# Shaping a minibinder against the chaperone NapD

NapD is a small bacterial chaperone that binds the signal peptide of periplasmic nitrate reductase. The site considered here is a face of its β-sheet, where valines and a phenylalanine lie among polar and charged residues, together with an adjoining acidic loop.

Target sequence: MSEAATARAGTPYHSSSAVVATMPDSTEAVMATLREMENVEIHGHGGGKIVVVIEGKSTGALGECLTQISLLDGVISANMVFEHVEMEEEGQEP

Starting minibinder, 88 residues: SMQALVEAMLADLREMEREAEERGASRRELGLIRGQIRSAEYLLRRFEEGDPKVPNPAENFMLFYYKYSKRRGRMSEVARRVHAYLNN

This is the structural model for those sequences.
């Protein structure tokens, strides 16, 4: 746990990569929905899979986002590839 | 050789990290590279342990690595090998 009690002397910044598997005829519609999600970036697609990067304030937030994606119409699954936690240099605003 | 390919990917990712550090890349970009390095190291440990379930997460990792390399315009020989592997 990053010094959460000390006001996060560098606000935690979580990123994750994931592969979103879609029904073959749904890939474009799913991508259109993903583009509307503020914390999701599409890195590529092909073969019924969409590669994304997701950002959030915690592991829980990333998990909620993946659950949200997995429930979209046309999505078969959303599987995390990795998670990285970084502290922002200016957790208090430089 | 899936394991051998992941080993090559790890070496390529470490070079990618060095290049990004030299450029002064953002913490976000470095984080994405370093996350992939950790994934490669974890998967290689599972290959060494003989885990029969390792191919699924390894294929997802390979796909991310390939698309990431493509998006950055950095199509190394390793990235081309990964693409060929995934399409077989």

None of these binders has been made or tested, so all structures and binding effects are predictions. Each round applies substitutions to the running best and is judged against it.

## Round 1

Binder arginine 28 changes to methionine, glutamine 36 to valine and asparagine 60 to tryptophan. The set is predicted to be very harmful. In the starting design, Arg28 on helix 2 forms salt bridges with target Glu41 and Glu55 and a hydrogen bond with target Tyr13. Methionine cannot replace that charge, although the changes beside target Phe82 and Val19 may also contribute. The variant has no reliable placement on NapD.

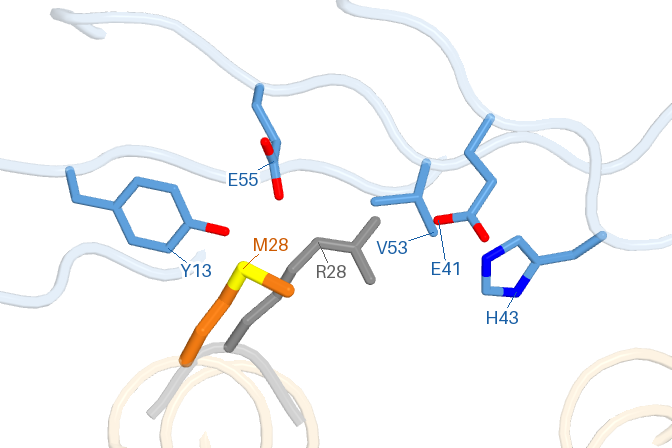
Binder arginine 28 to methionine near target Tyr13, Glu41 and Glu55, with the old side chain gray, the new one orange and target residues blue. The close-ups each come from a single predicted structure, whose polar contacts are dashed; the text follows the consensus of the predictions, so the two can differ.

## Round 2

Changing binder glycine 31 to threonine, glutamine 36 to tyrosine and serine 39 to phenylalanine is predicted to be severely harmful. Binder Gln36 rests against target Phe82, while Ser39 hydrogen-bonds to the backbone of target Val81. The new rings may crowd this patch, and phenylalanine cannot keep the bond, but the variant's own contacts are uncertain.

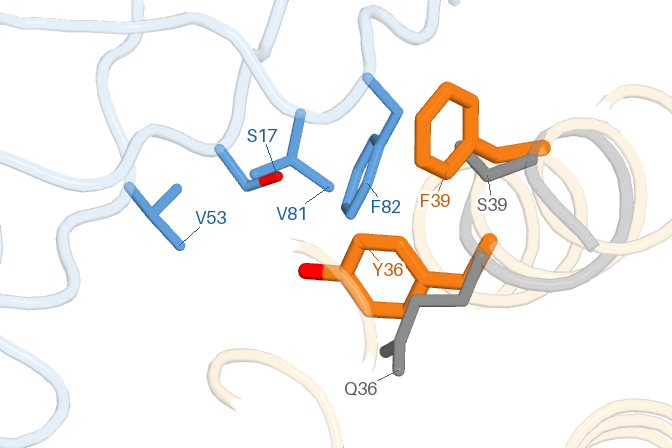
Binder serine 39 to phenylalanine and glutamine 36 to tyrosine, with target Val81 and Phe82.

## Round 3

Binder arginine 27 becomes lysine, arginine 28 glutamate and serine 39 alanine, a combination predicted to be very harmful. No dependable complex emerges. Glu28 would bring a negative charge toward target Glu41 and Glu55, and Ala39 lacks the hydroxyl that bonds to target Val81, so repulsion and a lost hydrogen bond are both plausible causes.

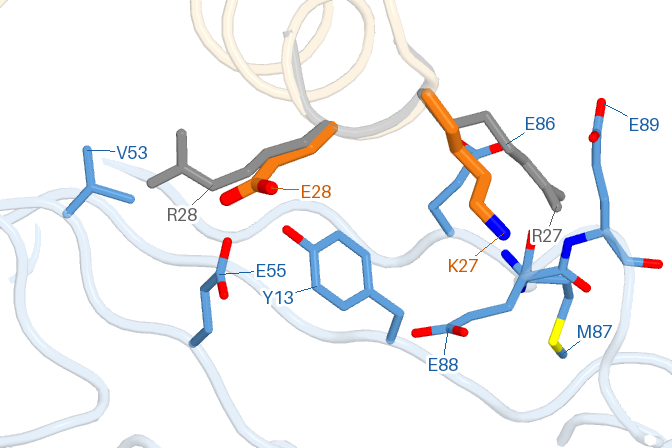
Binder arginine 28 to glutamate and arginine 27 to lysine, with target Tyr13, Glu55 and Glu86.

## Round 4

Binder serine 39 changes to lysine, asparagine 60 to aspartate and lysine 67 to phenylalanine. Together they are predicted to be very helpful, and the variant becomes the running best.

Lys39 keeps the hydrogen bond to the backbone of target Val81 and adds packing against that residue and Phe82. On binder helix 3, Asp60 stays against target Val19 and gains a salt bridge with target Lys49. Binder Phe67 gives up a hydrogen bond to the backbone of target His45 but still covers Gly44, His45 and Val51, where the glycine probably leaves room for a flat ring. The benefit cannot be assigned to any one substitution.

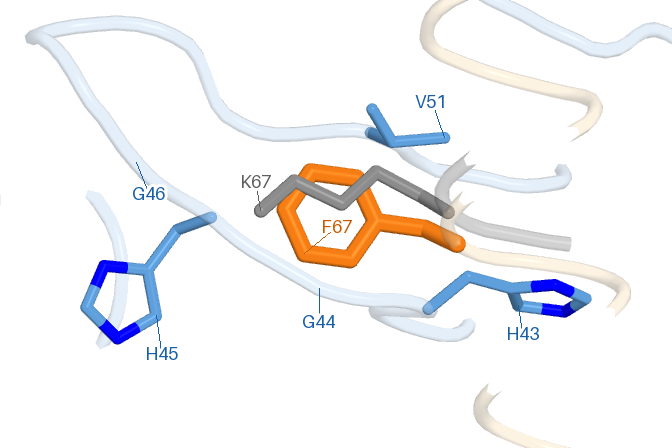
Binder lysine 67 to phenylalanine, with target Gly44, His45 and Val51.

## Round 5

Substituting binder leucine 32 to glutamate, glycine 35 to proline and arginine 71 to valine is predicted to be strongly harmful. With no trustworthy pose, only the old contacts offer clues. Glu32 would put a charge against nonpolar target Val53 and Phe82, and proline may distort helix 2. Valine also cannot reproduce Arg71's salt bridge with target Glu41 or its hydrogen bond to the backbone of target Ile42.

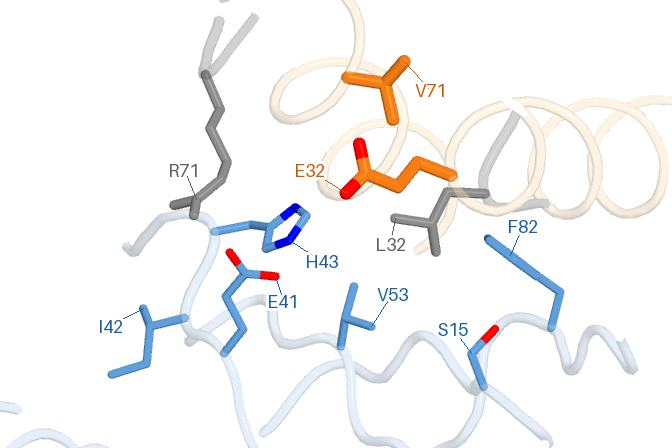
Binder arginine 71 to valine and leucine 32 to glutamate, with target Glu41, Val53 and Phe82.

## Round 6

Binder phenylalanine 64 goes to threonine and arginine 71 to glutamine. The pair is predicted to be very harmful. Phe64 sits centrally, against target Ser17, Val51, Val53 and Phe82, and the smaller threonine would probably leave a hollow. Neutral Gln71 cannot form the salt bridge with target Glu41. How the variant would dock is unresolved.

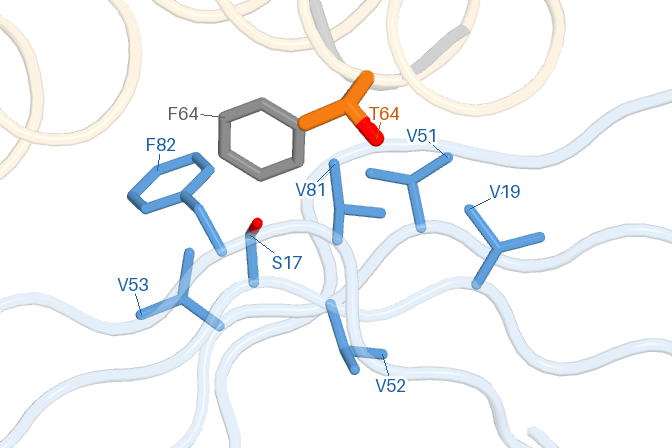
Binder phenylalanine 64 to threonine, with target Ser17, Val51, Val53 and Phe82.

## Round 7

On binder helix 3, phenylalanine 61 to leucine and leucine 63 to serine are together predicted to be severely harmful. Phe61 contacts target Val81, and Leu63 lies against target Val19, Lys49 and Val51. Shrinking both probably removes nonpolar packing, though no reliable complex is available to show it.

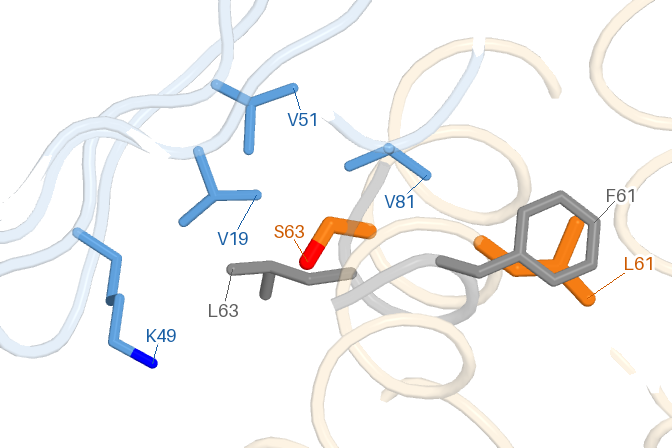
Binder leucine 63 to serine and phenylalanine 61 to leucine, with target Val19, Lys49, Val51 and Val81.

## Round 8

Binder leucine 32 changes to phenylalanine and asparagine 56 to glutamate. This is predicted to be helpful, and both substitutions enter the running best.

Phe32 keeps leucine's contacts with target Val53 and Phe82 and also reaches Ser15, suggesting that the ring fills this surface better. Binder position 56 makes no consistent target contact before or after, though an indirect contribution is possible. Elsewhere, binder Arg38 gains a hydrogen bond to the backbone of target Glu83, while binder Arg28 loses its salt bridge with target Glu41.

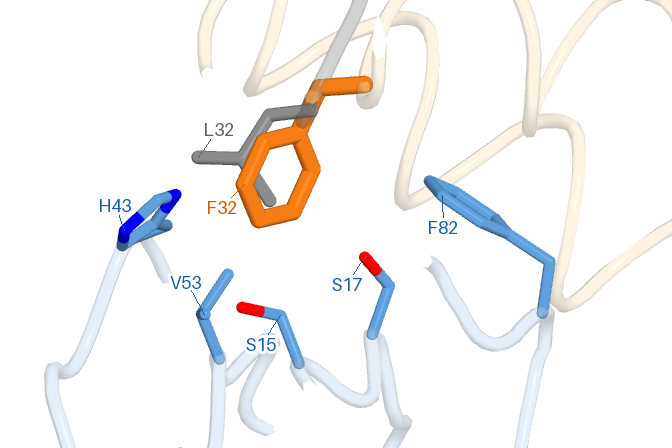
Binder leucine 32 to phenylalanine, with target Ser15, Val53 and Phe82.

## Round 9

Taking binder leucine 63 to tyrosine and phenylalanine 67 to tryptophan is predicted to be very harmful. Tyr63 still touches target Lys49 but loses Val51, and Trp67 retains target Gly44, His45 and Val51 but loses His43. The larger rings appear to fit the sheet less well, although these modest changes do not fully explain so large a setback.

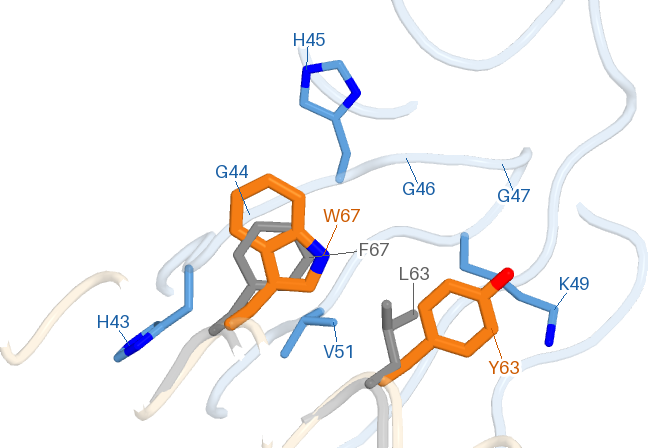
Binder phenylalanine 67 to tryptophan and leucine 63 to tyrosine, with target His43, Lys49 and Val51.

## Round 10

Binder phenylalanine 32 becomes glutamine, glutamine 36 phenylalanine and leucine 63 lysine. The result is predicted to be strongly harmful, and the binder cannot be placed with confidence. Gln32 would offer a polar group to target Val53 and Phe82, while Lys63 may repel target Lys49. The effect of binder Phe36 cannot be separated from these.

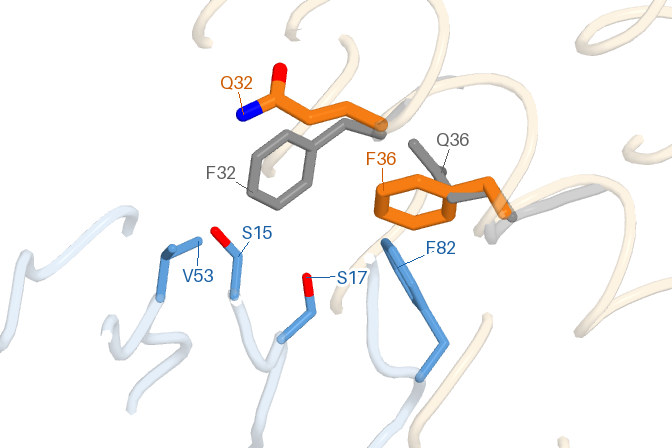
Binder phenylalanine 32 to glutamine and glutamine 36 to phenylalanine, with target Val53 and Phe82.

## Round 11

Changing binder arginine 27 to asparagine and aspartate 60 to tyrosine is predicted to be very harmful. In the running best, Arg27 pairs with target Glu89 and Asp60 with target Lys49. Neutral replacements can form neither salt bridge, which may be why no convincing complex appears.

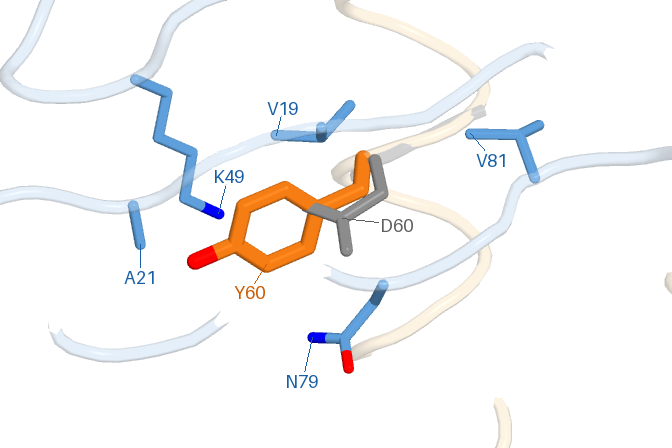
Binder aspartate 60 to tyrosine, with target Val19 and Lys49.

## Round 12

Binder arginine 27 to tyrosine, combined with phenylalanine 67 to asparagine, is predicted to be severely harmful. The new contacts are uncertain. Tyr27 lacks the charge to pair with target Glu89, and Asn67 may be too short to cover target Gly44, His45 and Val51 as both lysine and phenylalanine do.

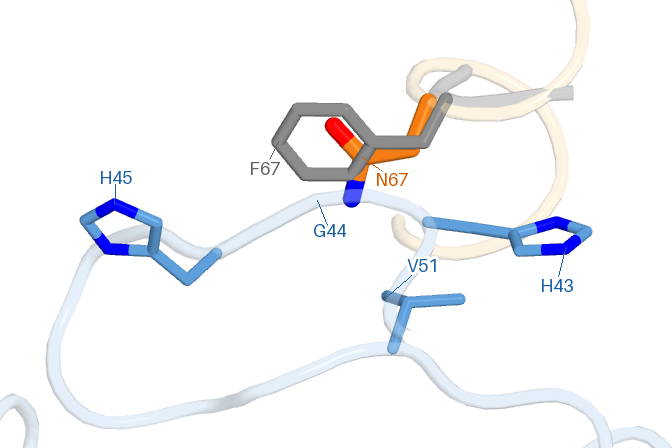
Binder phenylalanine 67 to asparagine, with target His43, Gly44, His45 and Val51.

## Round 13

Binder phenylalanine 32 changes to tyrosine and arginine 38 to lysine, which is predicted to be harmful. Tyr32 stays against target Val53 and Phe82 and hydrogen-bonds to Ser15, and binder Arg27 gains contact with target Glu86. Lys38, however, loses the bond to the backbone of target Glu83. That loss, or the cost of stripping water from the new hydroxyl, may outweigh the gains.

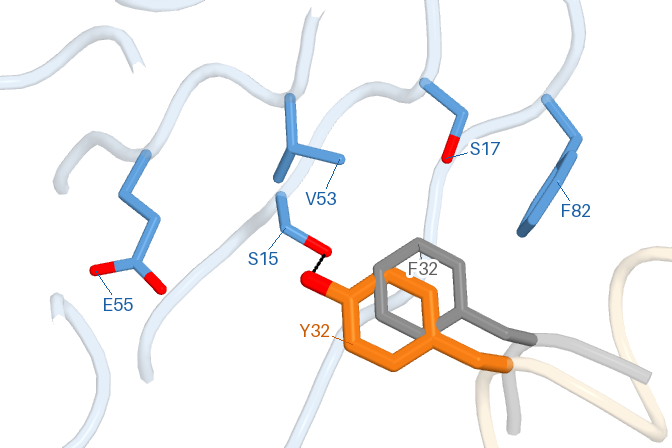
Binder phenylalanine 32 to tyrosine, with target Ser15, Val53 and Phe82.

## Round 14

Substituting binder arginine 38 to glutamate and leucine 63 to phenylalanine is predicted to be harmful. The Glu38 side chain cannot donate the hydrogen bond to target Glu83. Phe63, like tyrosine earlier, keeps target Lys49 but loses Val51, suggesting that branched leucine fits here better than a ring.

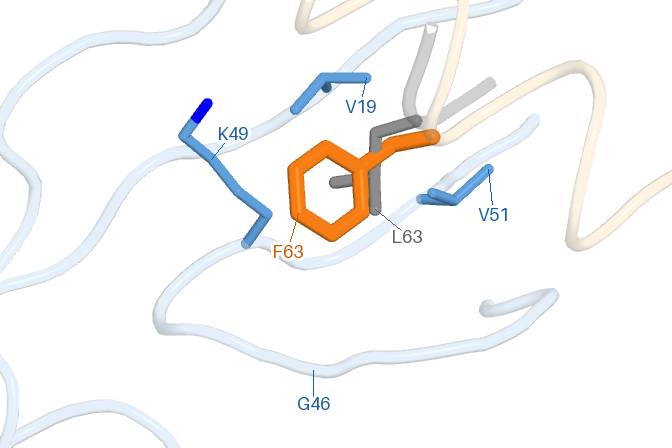
Binder leucine 63 to phenylalanine, with target Lys49 and Val51.

## Round 15

Binder phenylalanine 32 goes to methionine and glycine 35 to alanine. The pair is predicted to be harmful. Both new side chains touch target Phe82, and binder Arg27 gains a salt bridge with target Glu86. Yet Met32 misses target Ser15 and Val53, and binder Arg38 loses its bond to target Glu83. Poorer coverage of the sheet is a plausible cause.

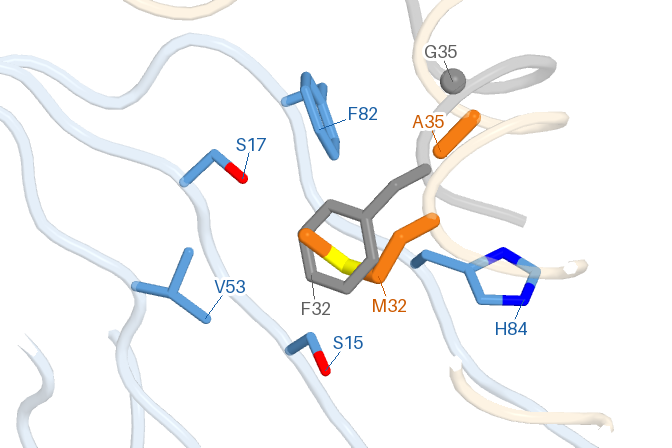
Binder phenylalanine 32 to methionine and glycine 35 to alanine, with target Ser15, Val53 and Phe82.

## Round 16

Binder arginine 27 to threonine and glutamine 36 to valine are jointly predicted to be harmful. Thr27 loses the salt bridge with target Glu89 and only grazes Glu86, while Val36 remains against target Phe82. The backbone of binder Gly31 gains a hydrogen bond to target His84, but binder Phe32 and Arg38 lose target Ser15 and Glu83 respectively, suggesting that helix 2 shifts.

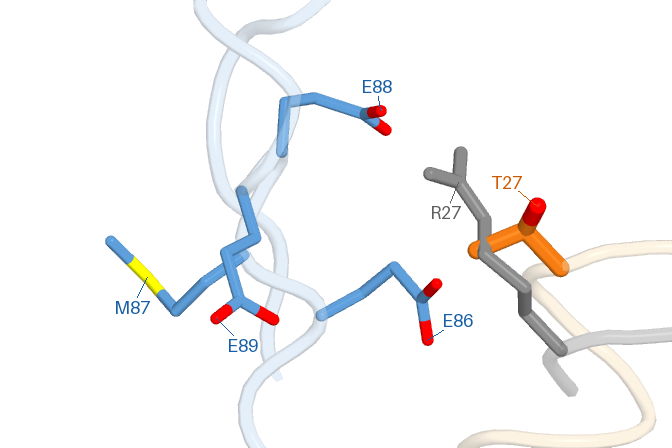
Binder arginine 27 to threonine, with target Glu86 and Glu89.

## Round 17

Binder tyrosine 42 changes to arginine and tyrosine 68 to phenylalanine. These substitutions are predicted to be helpful and are carried forward. Neither position, on helices 2 and 3 respectively, touches NapD consistently before or after, so the contacts do not explain the gain.

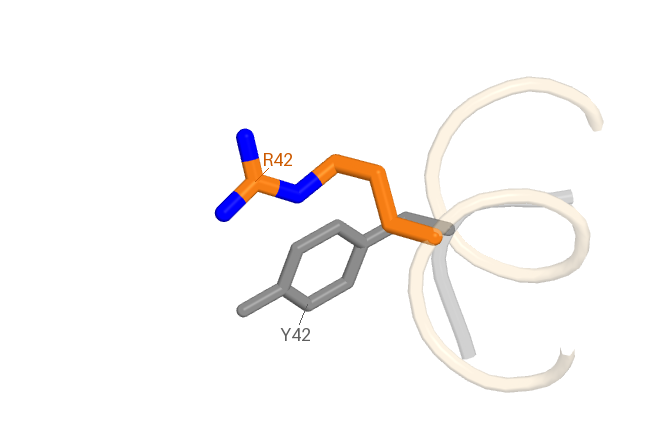
Binder tyrosine 42 to arginine, with no target residue close enough to draw.

## The resulting design

The overall best carries Phe32, Lys39, Arg42, Glu56, Asp60, Phe67 and Phe68 from rounds 4, 8 and 17. Together these are predicted to be very helpful relative to the start, and the interface is modelled with confidence.

Final sequence: SMQALVEAMLADLREMEREAEERGASRRELGFIRGQIRKAERLLRRFEEGDPKVPEPAEDFMLFYYFFSKRRGRMSEVARRVHAYLNN

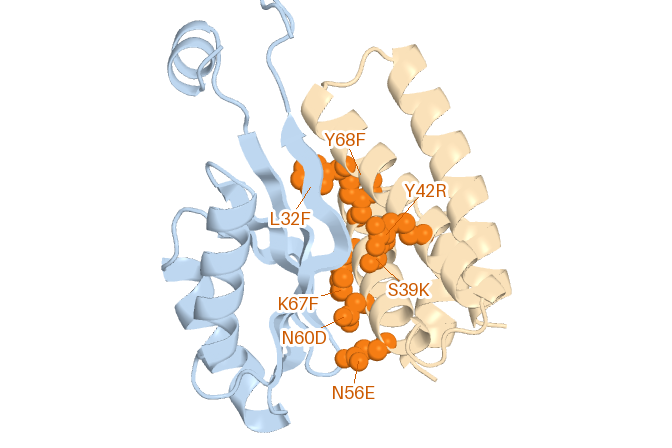
The whole complex, with NapD pale blue, the binder pale orange and side chains that differ from the start as orange spheres.

## What NapD wants from a binder

The predictions favor a closely fitted nonpolar center. Binder Phe32 and Phe64 cover target Val53 and Phe82, binder Leu63 and Phe67 meet target Val51 and its neighbors, and binder Phe61 and Gln36 rest against target Val81 and Phe82 respectively.

Around that center they favor complementary polar groups: binder Asp60 opposite target Lys49, binder Arg28 opposite target Glu55, and binder Arg27 along the acidic loop. Binder Lys39 supplies a hydrogen bond to the backbone of target Val81, and binder Arg71 lies against target His43.

Designs are predicted to suffer when central hydrophobic residues become small or polar, when rings replace binder Leu63, or when the matching charges are removed or reversed. Because every round combines substitutions, these preferences are inferences, best supported where a pattern recurs, as at binder positions 32 and 63.